The target is a DUF4926 domain-containing protein from Cyanophyceae. Its site is a surface of strands and adjoining loops, where aromatic and aliphatic side chains lie among several glutamates.

Target sequence: MSAQFPLFSQVVLAQDLPRYGLKRGSVATVVEYYPMPNLEEDGYSLEGFNIPEVTIEVSASQIMSLQQWQNCIIEANSHN

The starting design is a 94-residue minibinder: GLPITAEDFERLRELARTGKLDEAKDLFREIRRALLRAKLRLHEAREAGDEFAEEMFESEIEFLEEQIEAFLENVGIPELFEPQTMFRAWREQQ

Computed backbone of the complex, before any changes:
Amino acid sequence: MSAQFPLFSQVVLAQDLPRYGLKRGSVATVVEYYPMPNLEEDGYSLEGFNIPEVTIEVSASQIMSLQQWQNCIIEANSHN
Amino acid sequence: GLPITAEDFERLRELARTGKLDEAKDLFREIRRALLRAKLRLHEAREAGDEFAEEMFESEIEFLEEQIEAFLENVGIPELFEPQTMFRAWREQQ
């Protein structure tokens, strides 16, 4: 199965990760893809949060593409 | 982190052989993190056109992948170290 987020592409956190002090909207780079079986969400390893020596594992629903993030910003700034 | 060396793989094998599986999984995670970081550095070196860094990270990746493969071929319960199993374990720690 092919990855939704390509290796070495940039992605954005869709939610806070409080354990790491990271906020929704933080940008990272995909460094690994874990296709998961059955009904489990696929997984990814992320780097580049500007935290030395930290690789963070997330499920696909915890991240979004840069385009998805841009759409969220546009909607948040809408005034009618 | 500290560089991963042949001594780390010797320690990994000993932990697995003596049944210290939680410690073995923790060390394997650190080894996998070193591999993933080296892959990112290689990607960055290629985009920068830094041929020396490319060769260095390619050699590191080759060393790590060969040692990981050898470990998995010889450990009695390799499924504990499969990518999906390790991802589940890592995710639960977060």
């Amino acid at each position: 199965m092919s990855a939704q987020f390509p290796l070495f592409s940039q992605v954005v956190l869709a939610q806070d990760l409080p354990r790491y002090g990271l906020k929704r909207g933080s940008v990272a780079t995909v460094v690994e893809y874990y296709p998961m079986p059955n009904l489990e969400e696929d997984g990814y390893s992320l780097e580049g949060f500007n935290i030395p020596e930290v690789t963070i594992e997330v499920s696909a629903s915890q991240i979004m593409s840069l385009q998805q993030w841009q759409n969220c910003i546009i909607e948040a700034n809408s005034h009618n | 982190g500290l560089p991963i060396t042949a001594e780390d793989f010797e320690r990994l094998r000993e932990l697995a052989r003596t049944g210290k599986l939680d410690e073995a999984k923790d060390l394997f995670r650190e080894i996998r993190r070193a591999l993933l970081r080296a892959k990112l550095r290689l990607h960055e070196a290629r985009e920068a056109g830094d041929e020396f860094a490319e060769e260095m990270f390619e050699s590191e990746i080759e060393f790590l992948e060969e040692q990981i493969e050898a470990f998995l071929e010889n450990v009695g319960i390799p499924e504990l170290f499969e990518p999906q199993t390790m991802f589940r374990a890592w995710r639960e720690q977060q």

All structures here are predicted, and every statement about binding is computed from their interfaces rather than measured. The binder meets the target mainly through helix 2, helix 4 and its C-terminal loop. Substitutions always refer to the binder, and each trial is compared with the working design, the best one up to that point.

Trial 1, L36F/L40Q, gives a poorer predicted binder. Both helix 2 leucines originally rest against target V31. The phenylalanine leaves V31 for target S45 and T55, while the polar glutamine keeps V31 but loses target E47. Poorer hydrophobic coverage of V31 may be responsible.

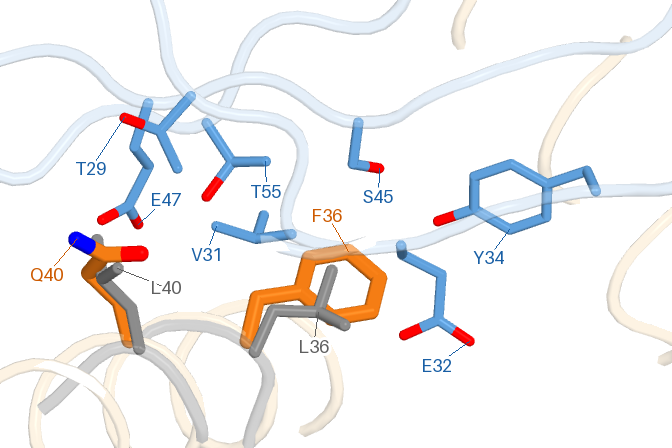
L36F/L40Q near target V31, E32 and E47, with old side chains in gray, new ones in orange and target residues in blue. Each close-up shows one of several predicted models, with close polar atoms joined by dashes; the description keeps to bonds found in a majority of the models.

In trial 2, R29K/R88K is expected to reduce affinity. Although both charges are preserved, the salt bridges from binder R29 to target E57 and from binder R88 to target E40 disappear. The shorter lysines may reach these carboxylates less readily.

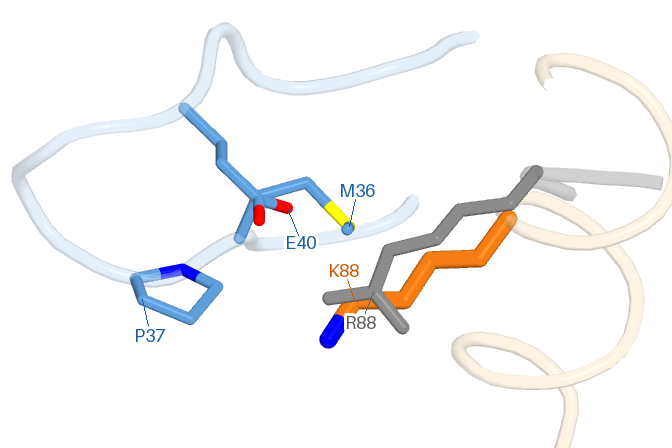
R88K beside target M36, P37 and E40.

Trial 3, L40A, leaves computed binding about the same. Alanine only grazes target F8 and V31, so the leucine's packing against target V31 and E47 appears dispensable.

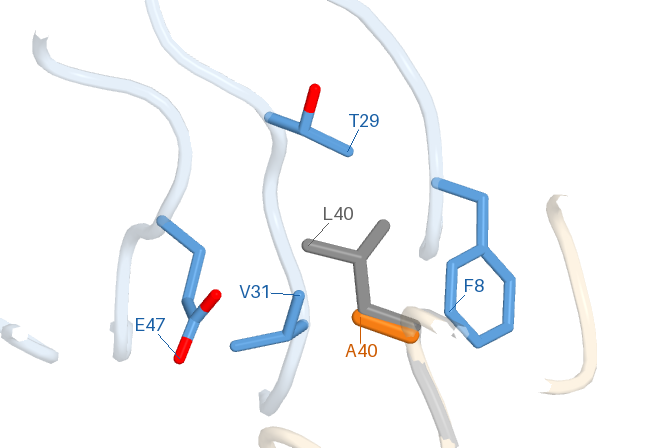
L40A with target F8, T29, V31 and E47.

With L36R/H43L in trial 4, computed binding goes down. Binder position 36 still meets target V31 and E32, and position 43 still meets target F8, so the contacts offer no clear explanation.

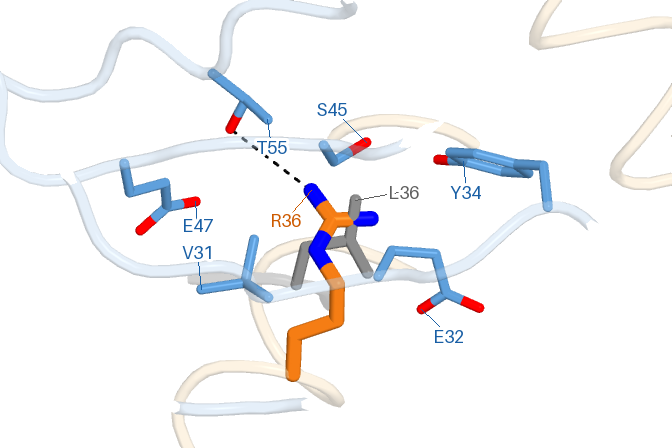
L36R among target V31, E32 and Y34.

Trial 5, P83G/F87G, is computed to be strongly unfavorable, and no reliable bound pose emerges. In helix 4 of the working design, P83 lies against target Y34, while F87 nestles among target Y34, M36, G43, E57 and V58. Glycines remove this packing surface and may also loosen the helix.

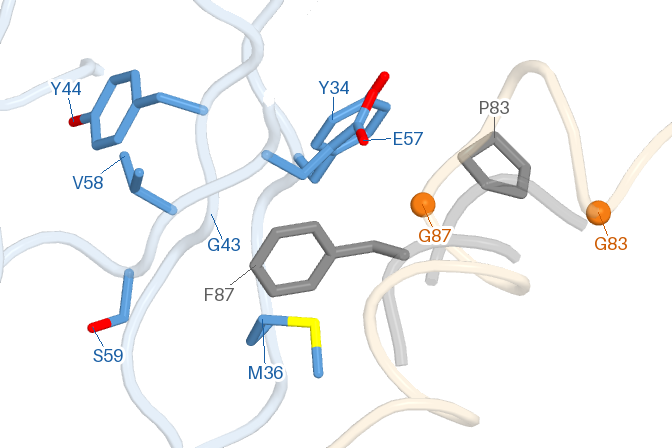
P83G/F87G with target Y34, M36, G43, E57 and V58.

F87Y/W90M, in trial 6, is predicted to be roughly neutral. Tyrosine keeps the phenylalanine's neighbors and adds a hydrogen bond to the backbone of target V58. Methionine retains target E57 but not Y34, and binder R91 loses its hydrogen bond to target S59. Gains and losses may cancel.

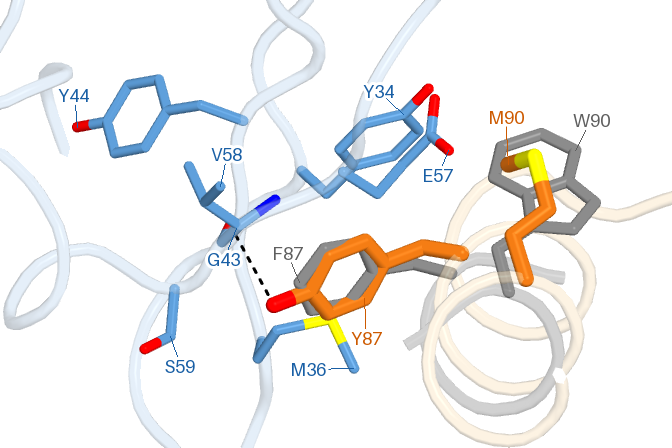
F87Y/W90M beside target Y34, E57, V58 and S59.

Trial 7, L40V/H43N, yields a poorer predicted binder. Valine contacts target F8 in place of V31 and E47, asparagine fails to keep the histidine's contact with F8, and hydrogen bonds elsewhere lapse. Since L40A is tolerated, suspicion falls on H43N, although β-branched valine may also suit the helix poorly.

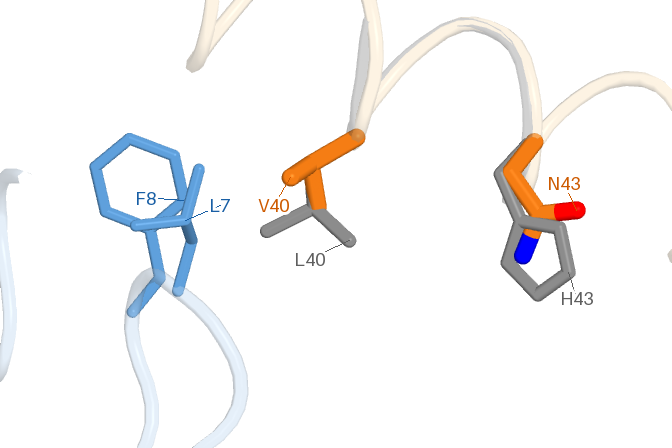
L40V/H43N near target L7 and F8, with the old binder laid onto the new pose.

In trial 8, G1D/L42R makes little difference to computed binding. The N-terminal aspartate trades a backbone hydrogen bond to target E53 for packing against it, bringing like charges together. Binder position 42 has no lasting target contact in either form.

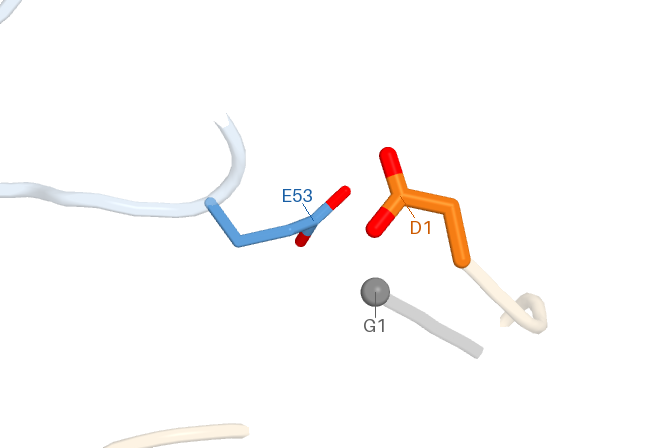
G1D next to target E53.

Trial 9, R33S/L80K, is expected to enhance affinity, and both substitutions enter the working design. Where the arginine bonds to the backbone of target E53, serine sits against target V54 and hydrogen-bonds to both the backbone and side chain of T55. Binder R29 also gains contacts with target Y20, V54 and T55. A small polar residue plausibly lets helix 2 fit more closely. Binder K80 makes no steady contact, but its contribution is not tested separately.

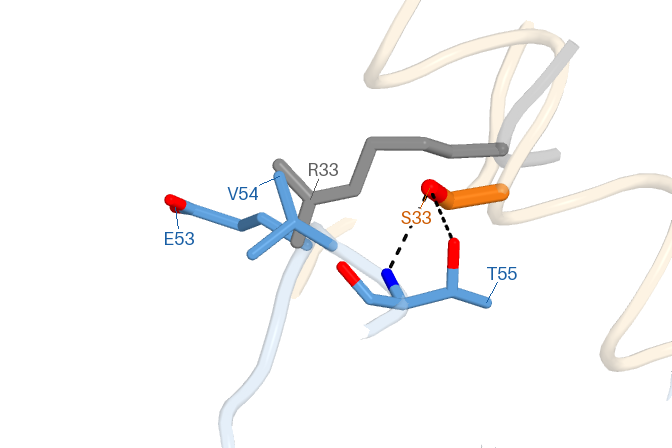
R33S with target E53, V54 and T55.

R29F/E30P, in trial 10, is computed to be unfavorable. Phenylalanine gives up the arginine's whole network, including the salt bridge to target E57. Proline removes a negative charge near target E53, but probably distorts helix 2.

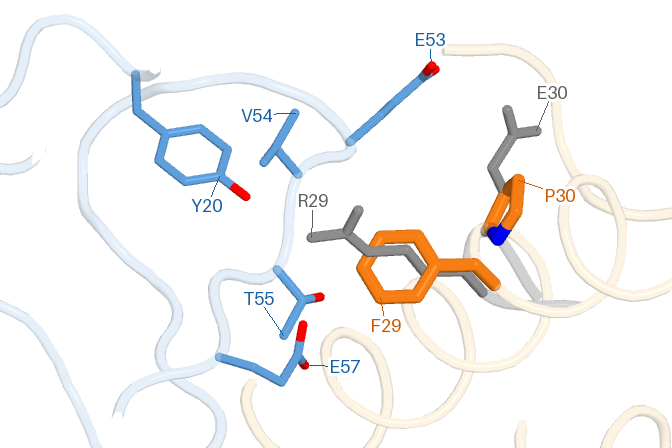
R29F/E30P near target Y20, E53, T55 and E57.

With K39Q/H43A in trial 11, computed binding goes down sharply. Binder position 39 remains marginal to the interface and alanine still touches target F8, while binder R32 loses its hydrogen bond and packing with target Y34. The local contacts hardly account for so large a drop.

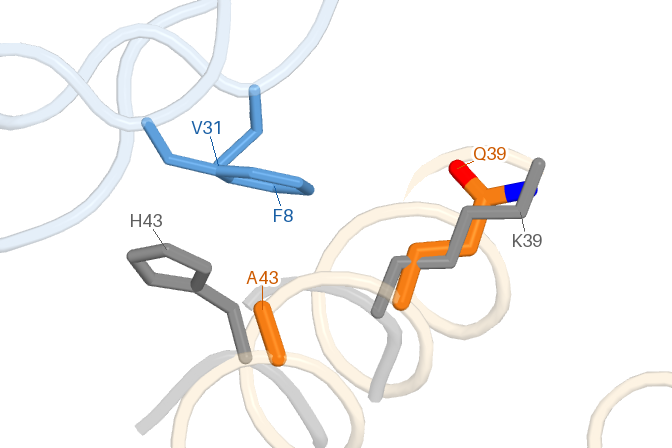
K39Q/H43A beside target F8 and V31.

Trial 12, A6E, leaves predicted affinity essentially unchanged and is not kept. Neither residue at this helix 1 position engages the target.

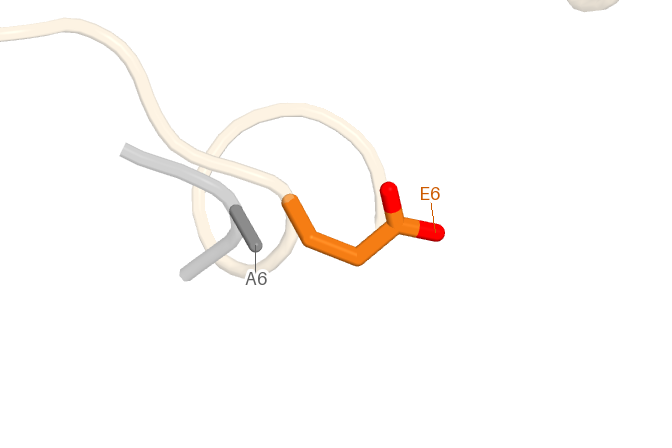
A6E, with no target residue close enough to draw.

Trial 13, F87M/R88K, produces a far poorer predicted binder that cannot be placed on the target with confidence. The pair replaces both the ring lodged among target Y34, M36 and V58 and the arginine paired with target E40. Together with trial 5, this suggests that the ring matters, though neither trial isolates it.

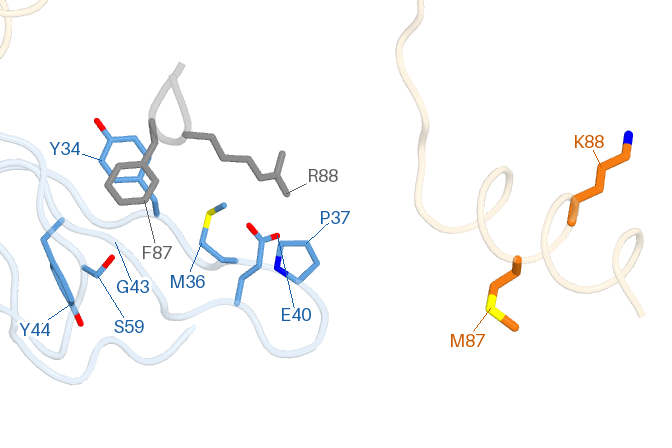
F87M/R88K laid onto the earlier design's pose, near target Y34, M36 and E40.

In trial 14, L36V is expected to reduce affinity greatly. Valine keeps target V31 and E32 but no longer reaches T55, and binder R29 loses target Y20 and V54. Hydrophobicity alone seems insufficient here; leucine's length and shape probably help seat the helix.

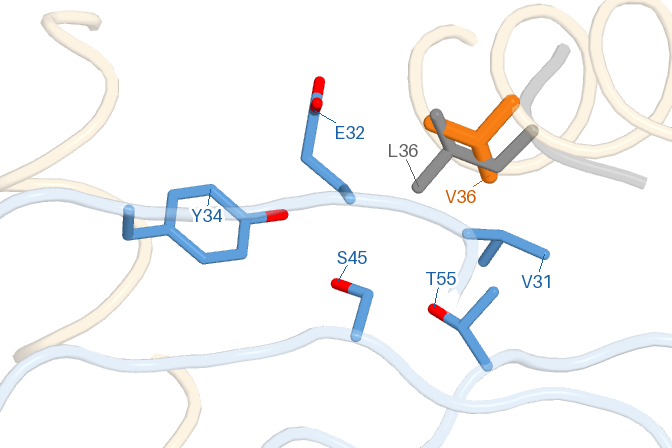
L36V among target V31, E32 and T55.

Trial 15, A6E/E30I, gives a better predicted binder, which becomes the working design. Isoleucine packs against target E53, where the glutamate had placed a like charge. Because A6E alone is neutral, the gain most likely comes from E30I replacing repulsion with nonpolar contact.

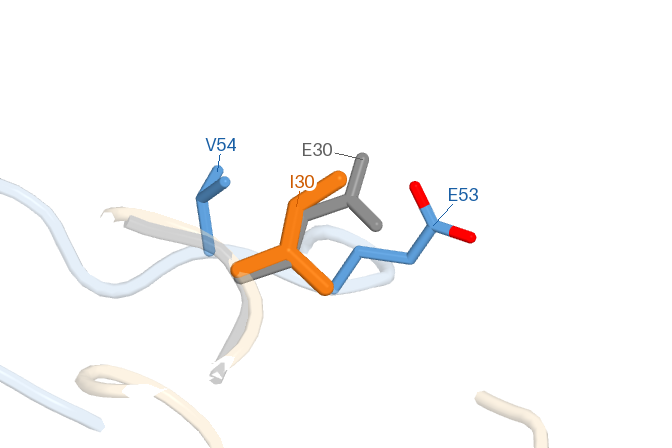
E30I beside target E53 and V54.

R37I/R91G, in trial 16, is computed to be highly unfavorable, with no dependable pose for the complex. The new side chains can supply neither the salt bridge from binder R37 to target E47 nor the hydrogen bond from binder R91 to target S59. Either loss could contribute.

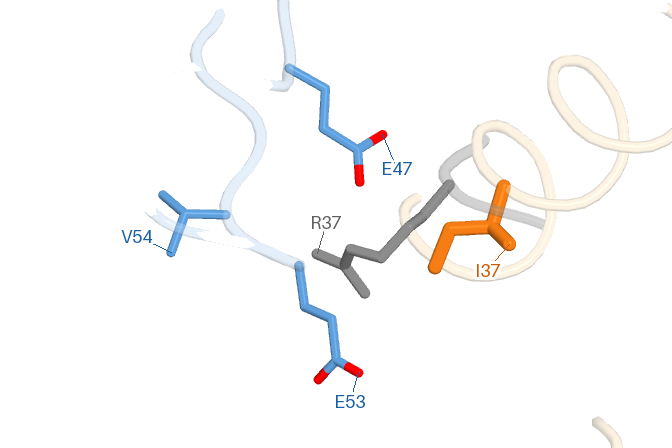
R37I with target E47, E53 and V54.

In trial 17, S33V/R88K lowers computed binding. Valine still touches target T55 but lacks serine's hydrogen bonds, and binder R29 loses the contacts gained in trial 9. Lysine here preserves the salt bridge to target E40, making S33V the likelier cause.

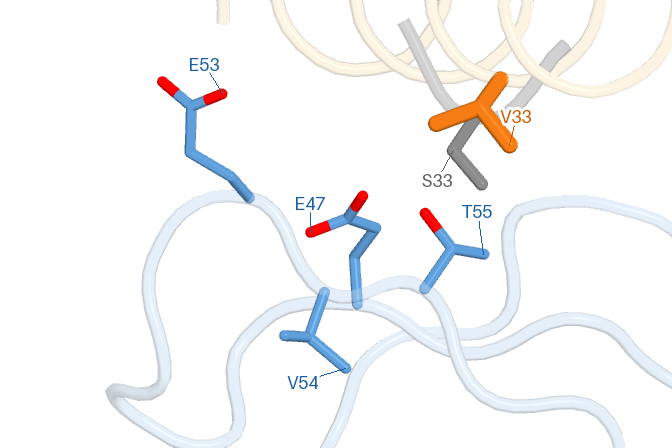
S33V near target E53, V54 and T55.

Trial 18, L36R/Q93L, is expected to reduce affinity. Arginine forms salt bridges with target E32 and E57 and hydrogen bonds with target Y34, S45 and T55, while binder position 93 keeps its backbone bond to target R19. However, binder S33 and P83 lose their packing against target T55 and Y34, respectively. Accommodating and desolvating a large charged group may cost more than the new bonds return.

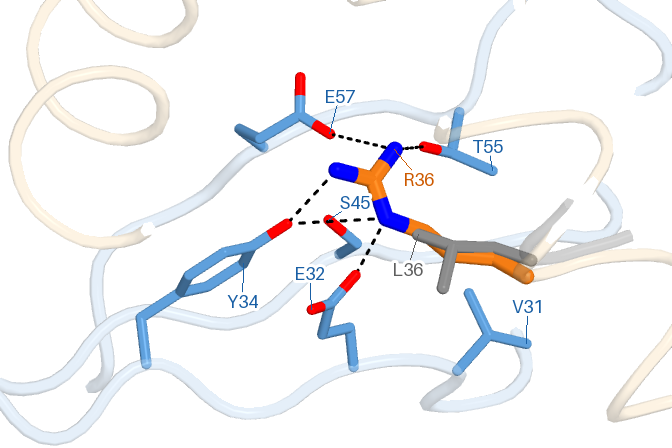
L36R among target E32, Y34, S45, T55 and E57.

With W90Y in trial 19, computed binding goes up, and the substitution is kept. Both rings lie against target E57, so the contacts differ mainly in the following loop. Binder R91 now meets target E57, and binder E92 touches target L17 and forms a salt bridge with R19, while binder Q93 and Q94 give up contacts. The smaller ring may permit this rearrangement.

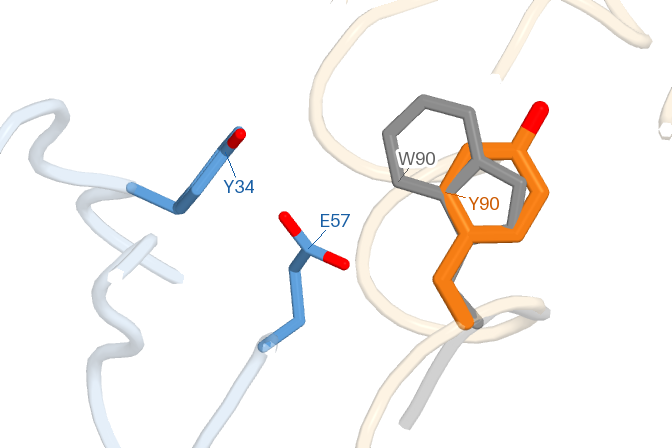
W90Y beside target Y34 and E57.

The best design overall carries A6E/E30I/R33S/L80K/W90Y. It is a far better predicted binder than the starting design, and its interface is modelled with confidence.

Final sequence: GLPITEEDFERLRELARTGKLDEAKDLFRIIRSALLRAKLRLHEAREAGDEFAEEMFESEIEFLEEQIEAFLENVGIPEKFEPQTMFRAYREQQ

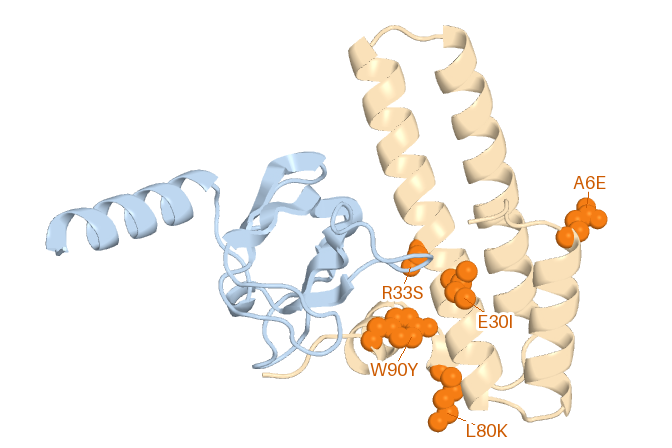
The final complex, with the target in pale blue, the binder in pale orange and side chains that differ from the start as orange spheres.

Along binder helix 2, the predictions favor leucine at 36 against target V31, E32 and T55, a small hydrogen-bonding residue at 33 facing target T55, and a nonpolar rather than acidic residue at 30 beside target E53. Paired substitutions also support keeping arginines at 29 and 37 for target E57 and E47, along with binder K39 and H43 near target F8. Binder position 40 tolerates alanine.

On binder helix 4, they favor an aromatic ring at 87 among target Y34, M36 and V58, and tyrosine over tryptophan at 90. With less certainty, they favor proline at 83 and arginine at 88. They argue against shortening or enlarging the leucine at 36, placing proline at 30, stripping helix 4 contacts down to glycine, or assuming that extra salt bridges will make up for a poorer fit.